# Fitting a minibinder to a fasciclin repeat protein

This site poses a problem of mixed chemistry. Its helices expose small alanine, valine and threonine side chains among lysines and acidic residues, so a binder must cover nonpolar surface while leaving charged groups with water or a partner. The target is an uncharacterized surface protein containing fasciclin (FAS1) repeats, and the binder is an 80-residue miniprotein.

Target sequence: MANDIVTIASTESKTLAAAVTAAGLVETLQSDGPFTVFAPNDAAFADIQSSVDTLLKPENKADLANVLTYHVVSGKANAADLTDGQELTTVQGGKLQVSIKDGVVKIGNATVTAADIEASNGVIHVIDTVLLP

Starting binder: MELYGYYLIVNDDYTVTLINKKGEERIFYFKDPKNMSEEKMYYEVLDRVMEFTKYDGLSDGEVYIIAAFATFNLLLFRKQ

Predicted structure:
Amino acid sequence: MANDIVTIASTESKTLAAAVTAAGLVETLQSDGPFTVFAPNDAAFADIQSSVDTLLKPENKADLANVLTYHVVSGKANAADLTDGQELTTVQGGKLQVSIKDGVVKIGNATVTAADIEASNGVIHVIDTVLLP
Amino acid sequence: MELYGYYLIVNDDYTVTLINKKGEERIFYFKDPKNMSEEKMYYEVLDRVMEFTKYDGLSDGEVYIIAAFATFNLLLFRKQ
Repeated sequence: MANDIVTIASTESKTLAAAVTAAGLVETLQSDGPFTVFAPNDAAFADIQSSVDTLLKPENKADLANVLTYHVVSGKANAADLTDGQELTTVQGGKLQVSIKDGVVKIGNATVTAADIEASNGVIHVIDTVLLP
Repeated sequence: MELYGYYLIVNDDYTVTLINKKGEERIFYFKDPKNMSEEKMYYEVLDRVMEFTKYDGLSDGEVYIIAAFATFNLLLFRKQ
């Protein structure tokens, strides 16, 4: 059974799965896309737990969606498609700088720890830091 | 699955069973779960989780995560 981005990303982070649900983005991210998602692991979320707790409040749903869509790029970008110095425009509208040094890929301030996780509707790159607009 | 000492089960009839640390269980029923919007489903689950857990000393964040994850699993089940 082919798994979509949301299903696969949830195995990397329970917090991400909960955040996507609280923001009302599950069905959006299950759509055809394709999408490239930079998925923080649970350790990354734990580093900013107080911010996560605040964003999960129902009244902050729009802010939560804004943060989460900053992790999403339209189109499928495998690691090989990324170049040093590249600027990615996110679904949120903001930009993320790509840095590649000695084989280490960074997206903004976050390091990619596992790349090219295939989903039915795109690709996931696991990152060690939550991306904040 | 288990979150903060609670067990969560999504049932074949679109109900959610939540079991607390004491083994007490509550089953959440929804009027039209197949057609309910994602947003409405989350807020209905949240209300029920808040009520069931209100004396258990959970933080607000823990309650939101339990509710969100229950909703997430309902949405996955519904998509099948």

All structures and outcomes here are computed predictions, plausible but untested by experiment. Each variant is built on and compared with the incumbent, the best design so far.

## The first strand and the early turns of helix 2

Q: What follows from swapping glutamate 2 to glutamine in the binder's first strand?

A: Predicted binding is essentially unchanged, and the starting design remains the incumbent. Glu2 has no lasting target contact, and Gln2 only grazes target Lys14, so the charge seems to matter little in this design.

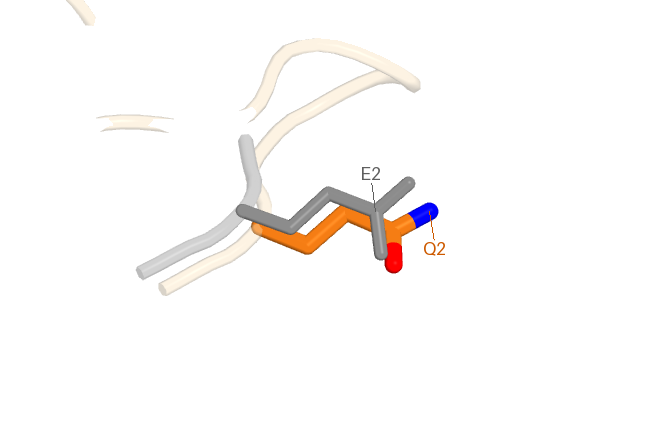
Glutamate 2 to glutamine, with the old side chain gray and the new one orange; target residues, blue in close-ups, are too distant to appear here. The close-ups each come from a single predicted structure, whose polar contacts are dashed; the discussion ignores those that don't recur across predictions.

Q: How does isoleucine 65 to methionine, in the binder's helix 2, fare?

A: Predicted affinity is much higher, and this variant becomes the incumbent. Met65 keeps isoleucine's contacts with target Ala18 and Leu56 and also reaches Thr15. Its longer, unbranched chain probably follows this surface better. Elsewhere, the backbone of binder Glu2 gains a hydrogen bond to target Lys14.

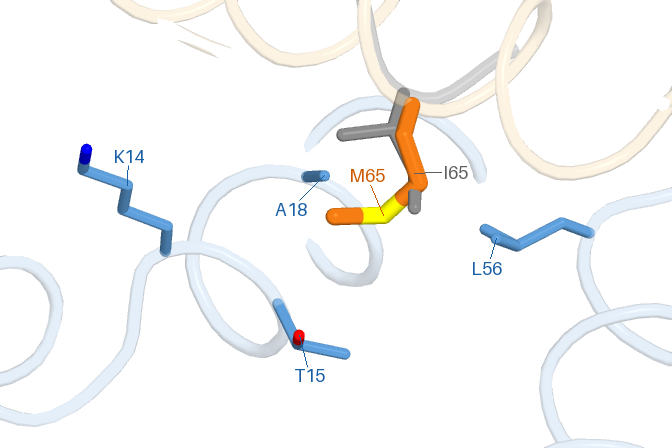
Isoleucine 65 to methionine, with target Lys14, Thr15, Ala18 and Leu56.

Q: What about the neighbouring swap, tyrosine 64 to tryptophan?

A: Predicted binding is weaker, so tyrosine stays. Both rings lie against target Leu56, Lys57 and Pro58, and the contacts do not explain the difference.

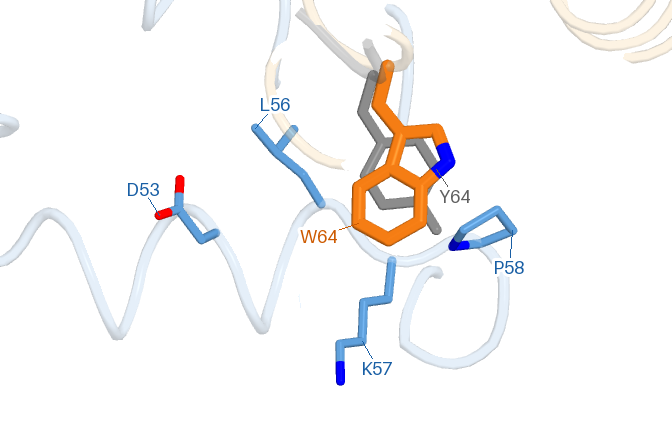
Tyrosine 64 to tryptophan, with target Asp53, Leu56, Lys57 and Pro58.

## The charged rim and the middle of helix 2

Q: What happens when glutamate 2 to lysine is paired with arginine 78 to proline, near the end of helix 2?

A: The variant is predicted to bind more weakly and is set aside. Lys2 only brushes target Lys14, without the backbone hydrogen bond, and Pro78 loses arginine's salt bridge to target Glu27. Repulsion between lysines or a helix strained by proline could contribute, but the swaps cannot be judged separately.

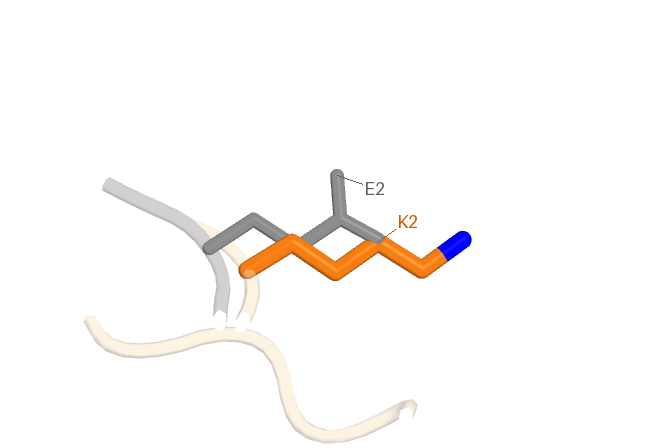
Glutamate 2 to lysine, with no target residue near enough to show.

Q: What does phenylalanine 72 to threonine do in the middle of helix 2?

A: It reduces predicted binding, and Phe72 is retained. The ring covers target Val6, Ser10, Ala17 and Val26. Threonine instead forms hydrogen bonds to target Thr21 and the backbone of Ala17, while binder Leu76 gains contact with target Val6 and Thr7. These additions apparently cannot replace broad nonpolar packing.

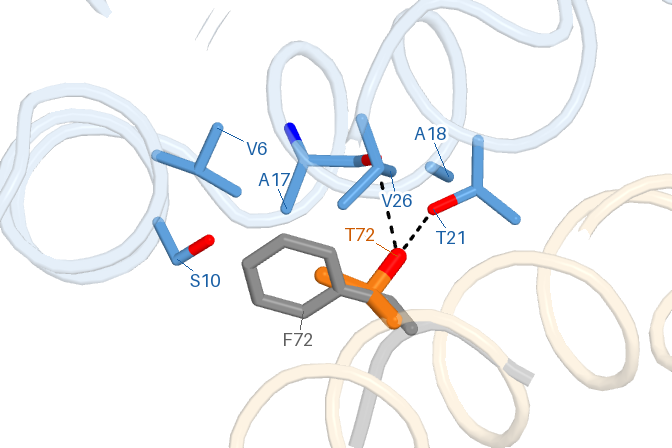
Phenylalanine 72 to threonine, with target Val6, Ser10, Ala17, Ala18, Thr21 and Val26.

Q: How does glutamate 39 to aspartate, in the binder's helix 1, compare?

A: Predicted binding is improved, and Asp39 joins the incumbent. Either acid forms a salt bridge with target Lys61, so the contacts leave the gain unexplained. A shorter side chain may give up less freedom in making the same pair.

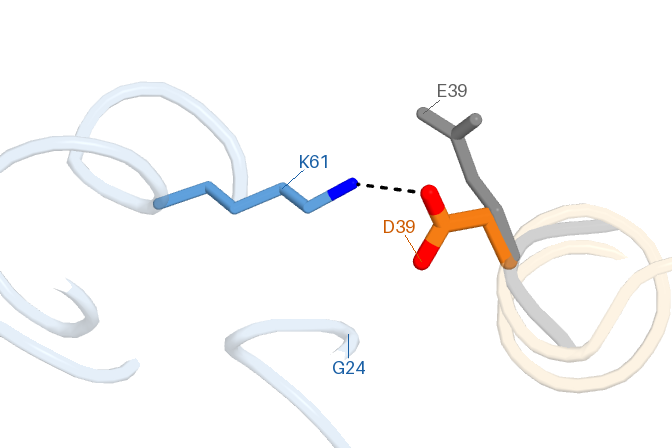
Glutamate 39 to aspartate, with target Gly24 and Lys61.

Q: What comes of combining aspartate 39 to histidine with phenylalanine 72 to isoleucine?

A: Predicted affinity is far lower, and neither swap is kept. His39 offers target Lys61 a hydrogen bond in place of a salt bridge. Ile72 touches target Val6, Ala17, Thr21 and Val26 but loses Ser10, and binder Tyr43 gains contact with target Pro58. The missing charge, the missing ring or both may be responsible.

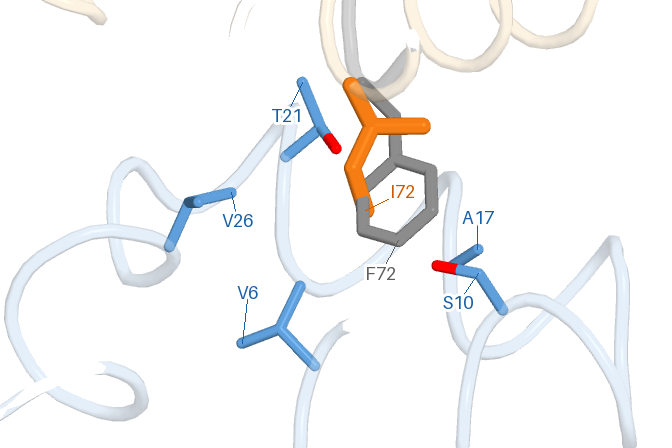
Phenylalanine 72 to isoleucine, with target Val6, Ser10, Ala17, Thr21 and Val26.

Q: What is the effect of phenylalanine 69 to asparagine, one turn earlier in helix 2?

A: This variant is predicted to bind more tightly and takes over as incumbent. Phe69 rests against target Lys14 and Ala17, whereas Asn69 touches Lys14 and hydrogen-bonds to its backbone. A small amide plausibly suits that polar group better than a ring does. Binder Met1 and Met65 also gain contact with target Lys14, and binder Tyr42 with target Thr21, although Met65 leaves target Ala18.

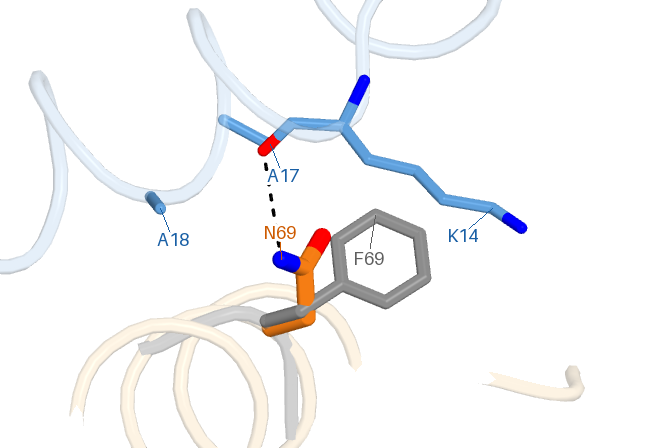
Phenylalanine 69 to asparagine, with target Lys14, Ala17 and Ala18.

Q: Back in the first strand, how does glutamate 2 to alanine turn out?

A: Predicted binding is much weaker, so Glu2 stays. The backbone hydrogen bond to target Lys14 disappears, binder Leu3 and Met65 lose that lysine too, and binder Tyr42 leaves target Thr21. Met65 does regain target Ala18. Since alanine has the same backbone atoms, the effect is probably indirect, perhaps a shift of the strand. The tolerated glutamine swap involves a longer side chain and a design lacking this bond.

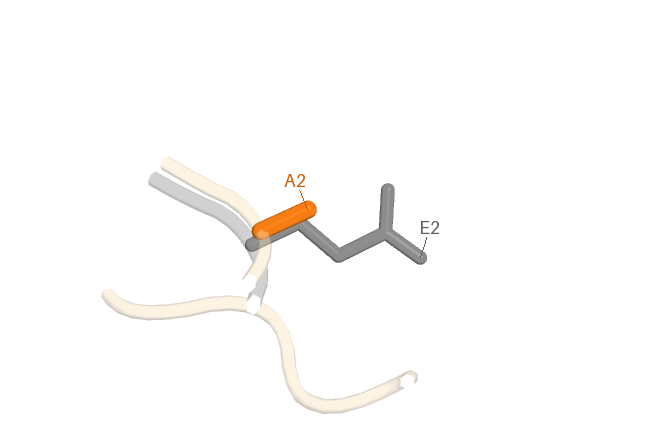
Glutamate 2 to alanine, with no target residue within drawing range.

## Along the binding face of helix 2

Q: What does leucine 75 to lysine do to the binder?

A: Predicted binding is sharply reduced, and the incumbent stands. Leu75 sits against target Val26, but the lysine variant cannot be placed reliably on the target, so its contacts are unknown. The cost of burying a charge against valine is a reasonable guess at the cause.

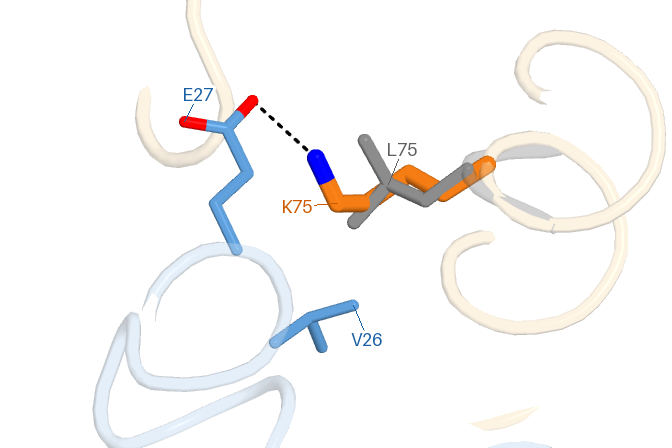
Leucine 75 to lysine, with target Val26 and Glu27.

Q: One turn further along, what about arginine 78 to tyrosine?

A: The variant has much lower predicted affinity and is dropped. Arg78 pairs with target Glu27, while tyrosine finds no stable partner. Binder Lys79 leaves target Gln30 to take over the salt bridge, and binder Met1 and Tyr42 lose target Lys14 and Thr21, respectively. The substitute pairing seems a poor replacement for the original arrangement.

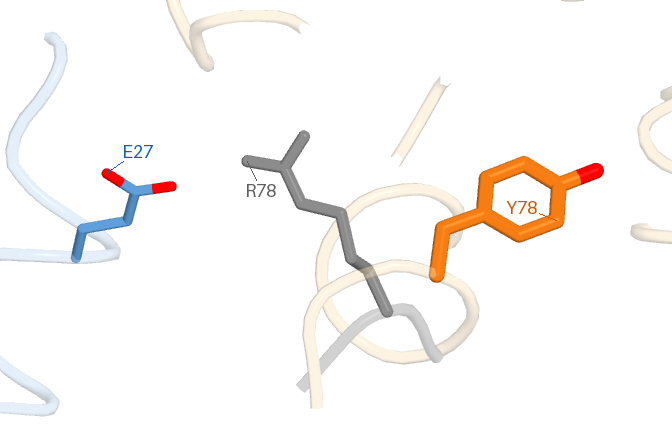
Arginine 78 to tyrosine, with target Glu27.

Q: How do phenylalanine 72 to valine and arginine 78 to glutamine fare together?

A: Predicted binding is weaker, and both are discarded. Val72 only skims the patch that the ring covers, and neutral Gln78 loses the salt bridge to target Glu27, though binder Leu76 picks up target Val6. Either swap could account for the decline.

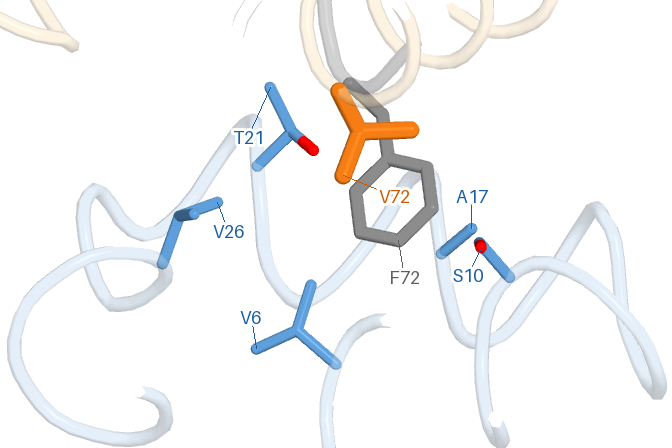
Phenylalanine 72 to valine, with target Val6, Ser10, Ala17, Thr21 and Val26.

Q: What results from methionine 65 to isoleucine, which restores the starting residue?

A: The binder is predicted to bind far more weakly, so Met65 remains. Methionine spans target Lys14, Thr15 and Leu56, while isoleucine reaches only Leu56. This agrees with the opposite swap and suggests that reach matters here.

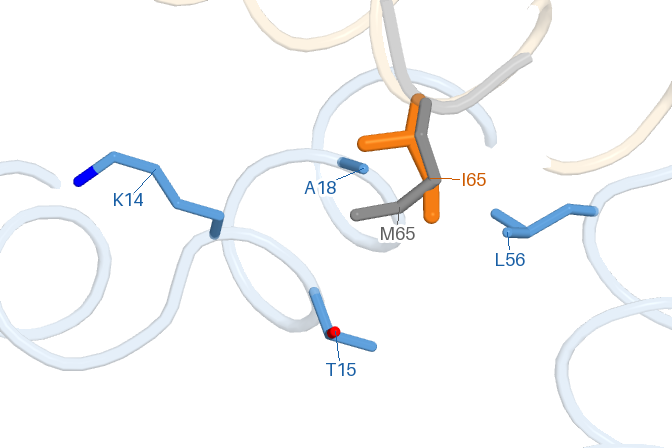
Methionine 65 to isoleucine, with target Lys14, Thr15, Ala18 and Leu56.

Q: How does leucine 76 to serine, late in helix 2, compare with the incumbent?

A: Predicted binding is greatly reduced, and leucine is kept. Leu76 leans on target Thr7, whereas serine makes no persistent contact. It is probably too short and polar to cover this edge of the site.

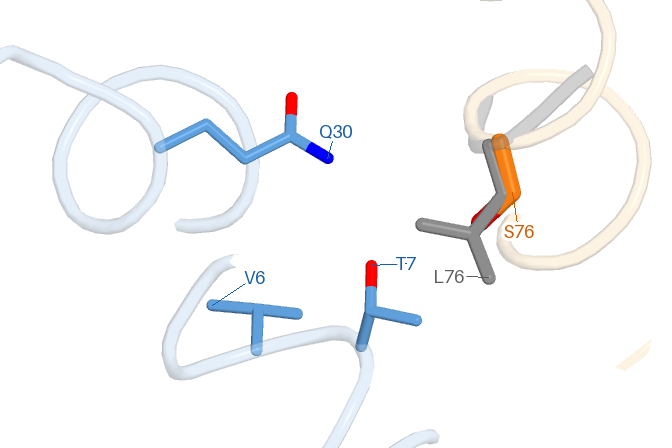
Leucine 76 to serine, with target Val6, Thr7 and Gln30.

## The perimeter of the interface

Q: What happens with glycine 61 to serine and lysine 79 to histidine, at opposite ends of helix 2?

A: Predicted binding is stronger, and both swaps enter the incumbent. Where glycine has no regular partner, binder Ser61 touches target Asp53 and hydrogen-bonds to it. His79 preserves lysine's contact with target Gln30. The new bond is an appealing explanation, but neither swap is tested alone.

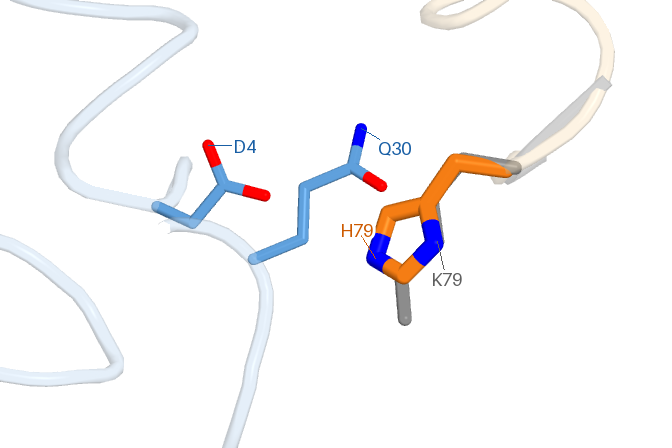
Lysine 79 to histidine, with target Asp4 and Gln30.

Q: In helix 1, what is the effect of glutamate 38 to histidine?

A: Predicted affinity is lower, so Glu38 stays. Despite the like charge of target Glu27 nearby, glutamate hydrogen-bonds to the backbone of target Leu25, Val26 and Glu27. Histidine still touches the latter two but loses those bonds and the contact with target Gly24. Binder Arg78 also loses its salt bridge. The backbone bonds likely outweigh the repulsion.

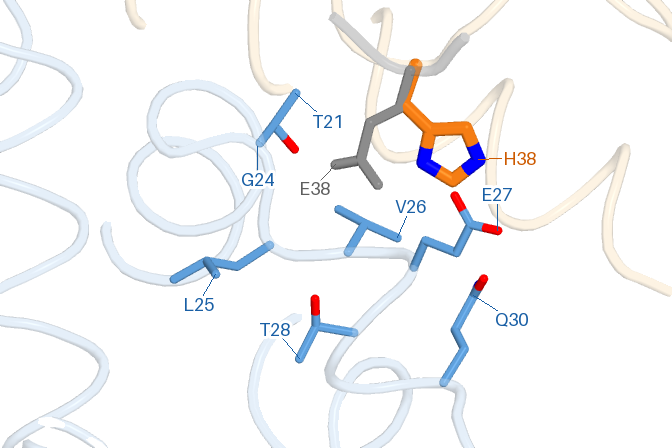
Glutamate 38 to histidine, with target residues including Gly24, Leu25, Val26 and Glu27.

Q: What does methionine 1 to tyrosine do at the start of the first strand?

A: It makes predicted binding much weaker and is not carried forward. Both residues contact target Lys14, but with tyrosine, binder Glu2 loses its backbone hydrogen bond to that lysine, while binder Met65 gains target Ala18. The bulky ring may displace the strand.

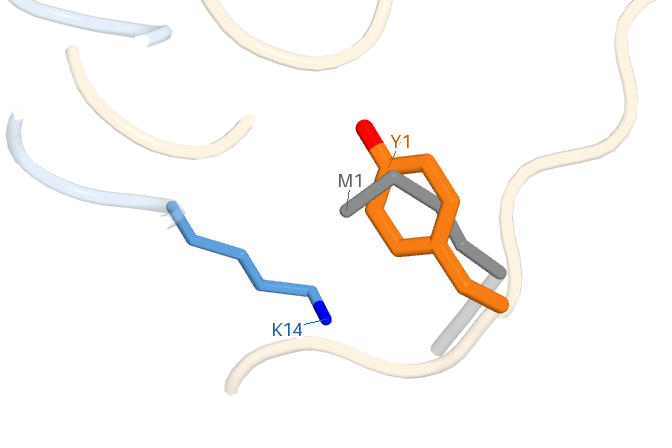
Methionine 1 to tyrosine, with target Lys14.

Q: How does leucine 76 to phenylalanine, in helix 2, turn out?

A: Predicted binding is reduced, and the incumbent holds. Both side chains meet target Thr7, so the contacts give no clear reason. Together with the serine variant, this hints that a medium-sized aliphatic group fits best.

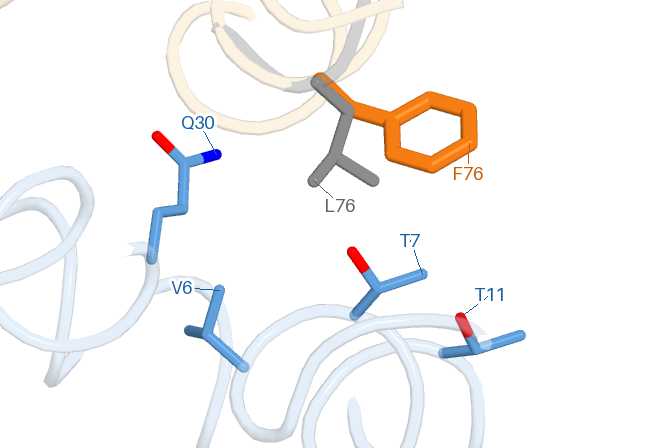
Leucine 76 to phenylalanine, with target Val6, Thr7, Thr11 and Gln30.

## The whole interface

The best design carries Asp39, Ser61, Met65, Asn69 and His79, and is predicted to bind far more tightly than the start.

Its sequence: MELYGYYLIVNDDYTVTLINKKGEERIFYFKDPKNMSEDKMYYEVLDRVMEFTKYDGLSDSEVYMIAANATFNLLLFRHQ

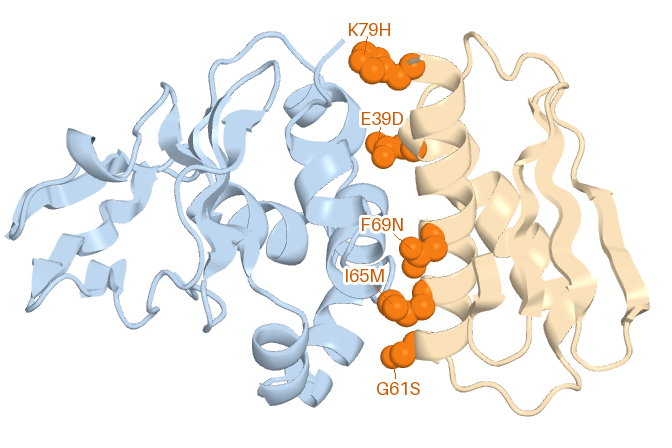
The final complex, with the target pale blue, the binder pale orange and side chains that differ from the start as orange spheres.

The predictions favor a largely nonpolar face on the binder's helix 2. It has a long, flexible Met65 reaching target Thr15 and Leu56, an aromatic Phe72 over target Val6 and Ala17, and leucines at 75 and 76 against target Val26 and Thr7. Tyrosine is preferred to tryptophan at 64.

Around that face, they favor well-placed polar groups: binder Asn69 and Glu38 bonding to the target's backbone, a short acid at 39 for target Lys61, and Arg78 for target Glu27. Binder Met1 and Glu2 appear to hold the strand beside target Lys14, while Ser61 and His79 are supported only as a pair.

In the binder, the predictions argue against shrinking residue 72, placing lysine at 75, giving up the charges at 38 or 78, trimming residue 2 to alanine or 76 to serine, and adding aromatic bulk at 1 or 76.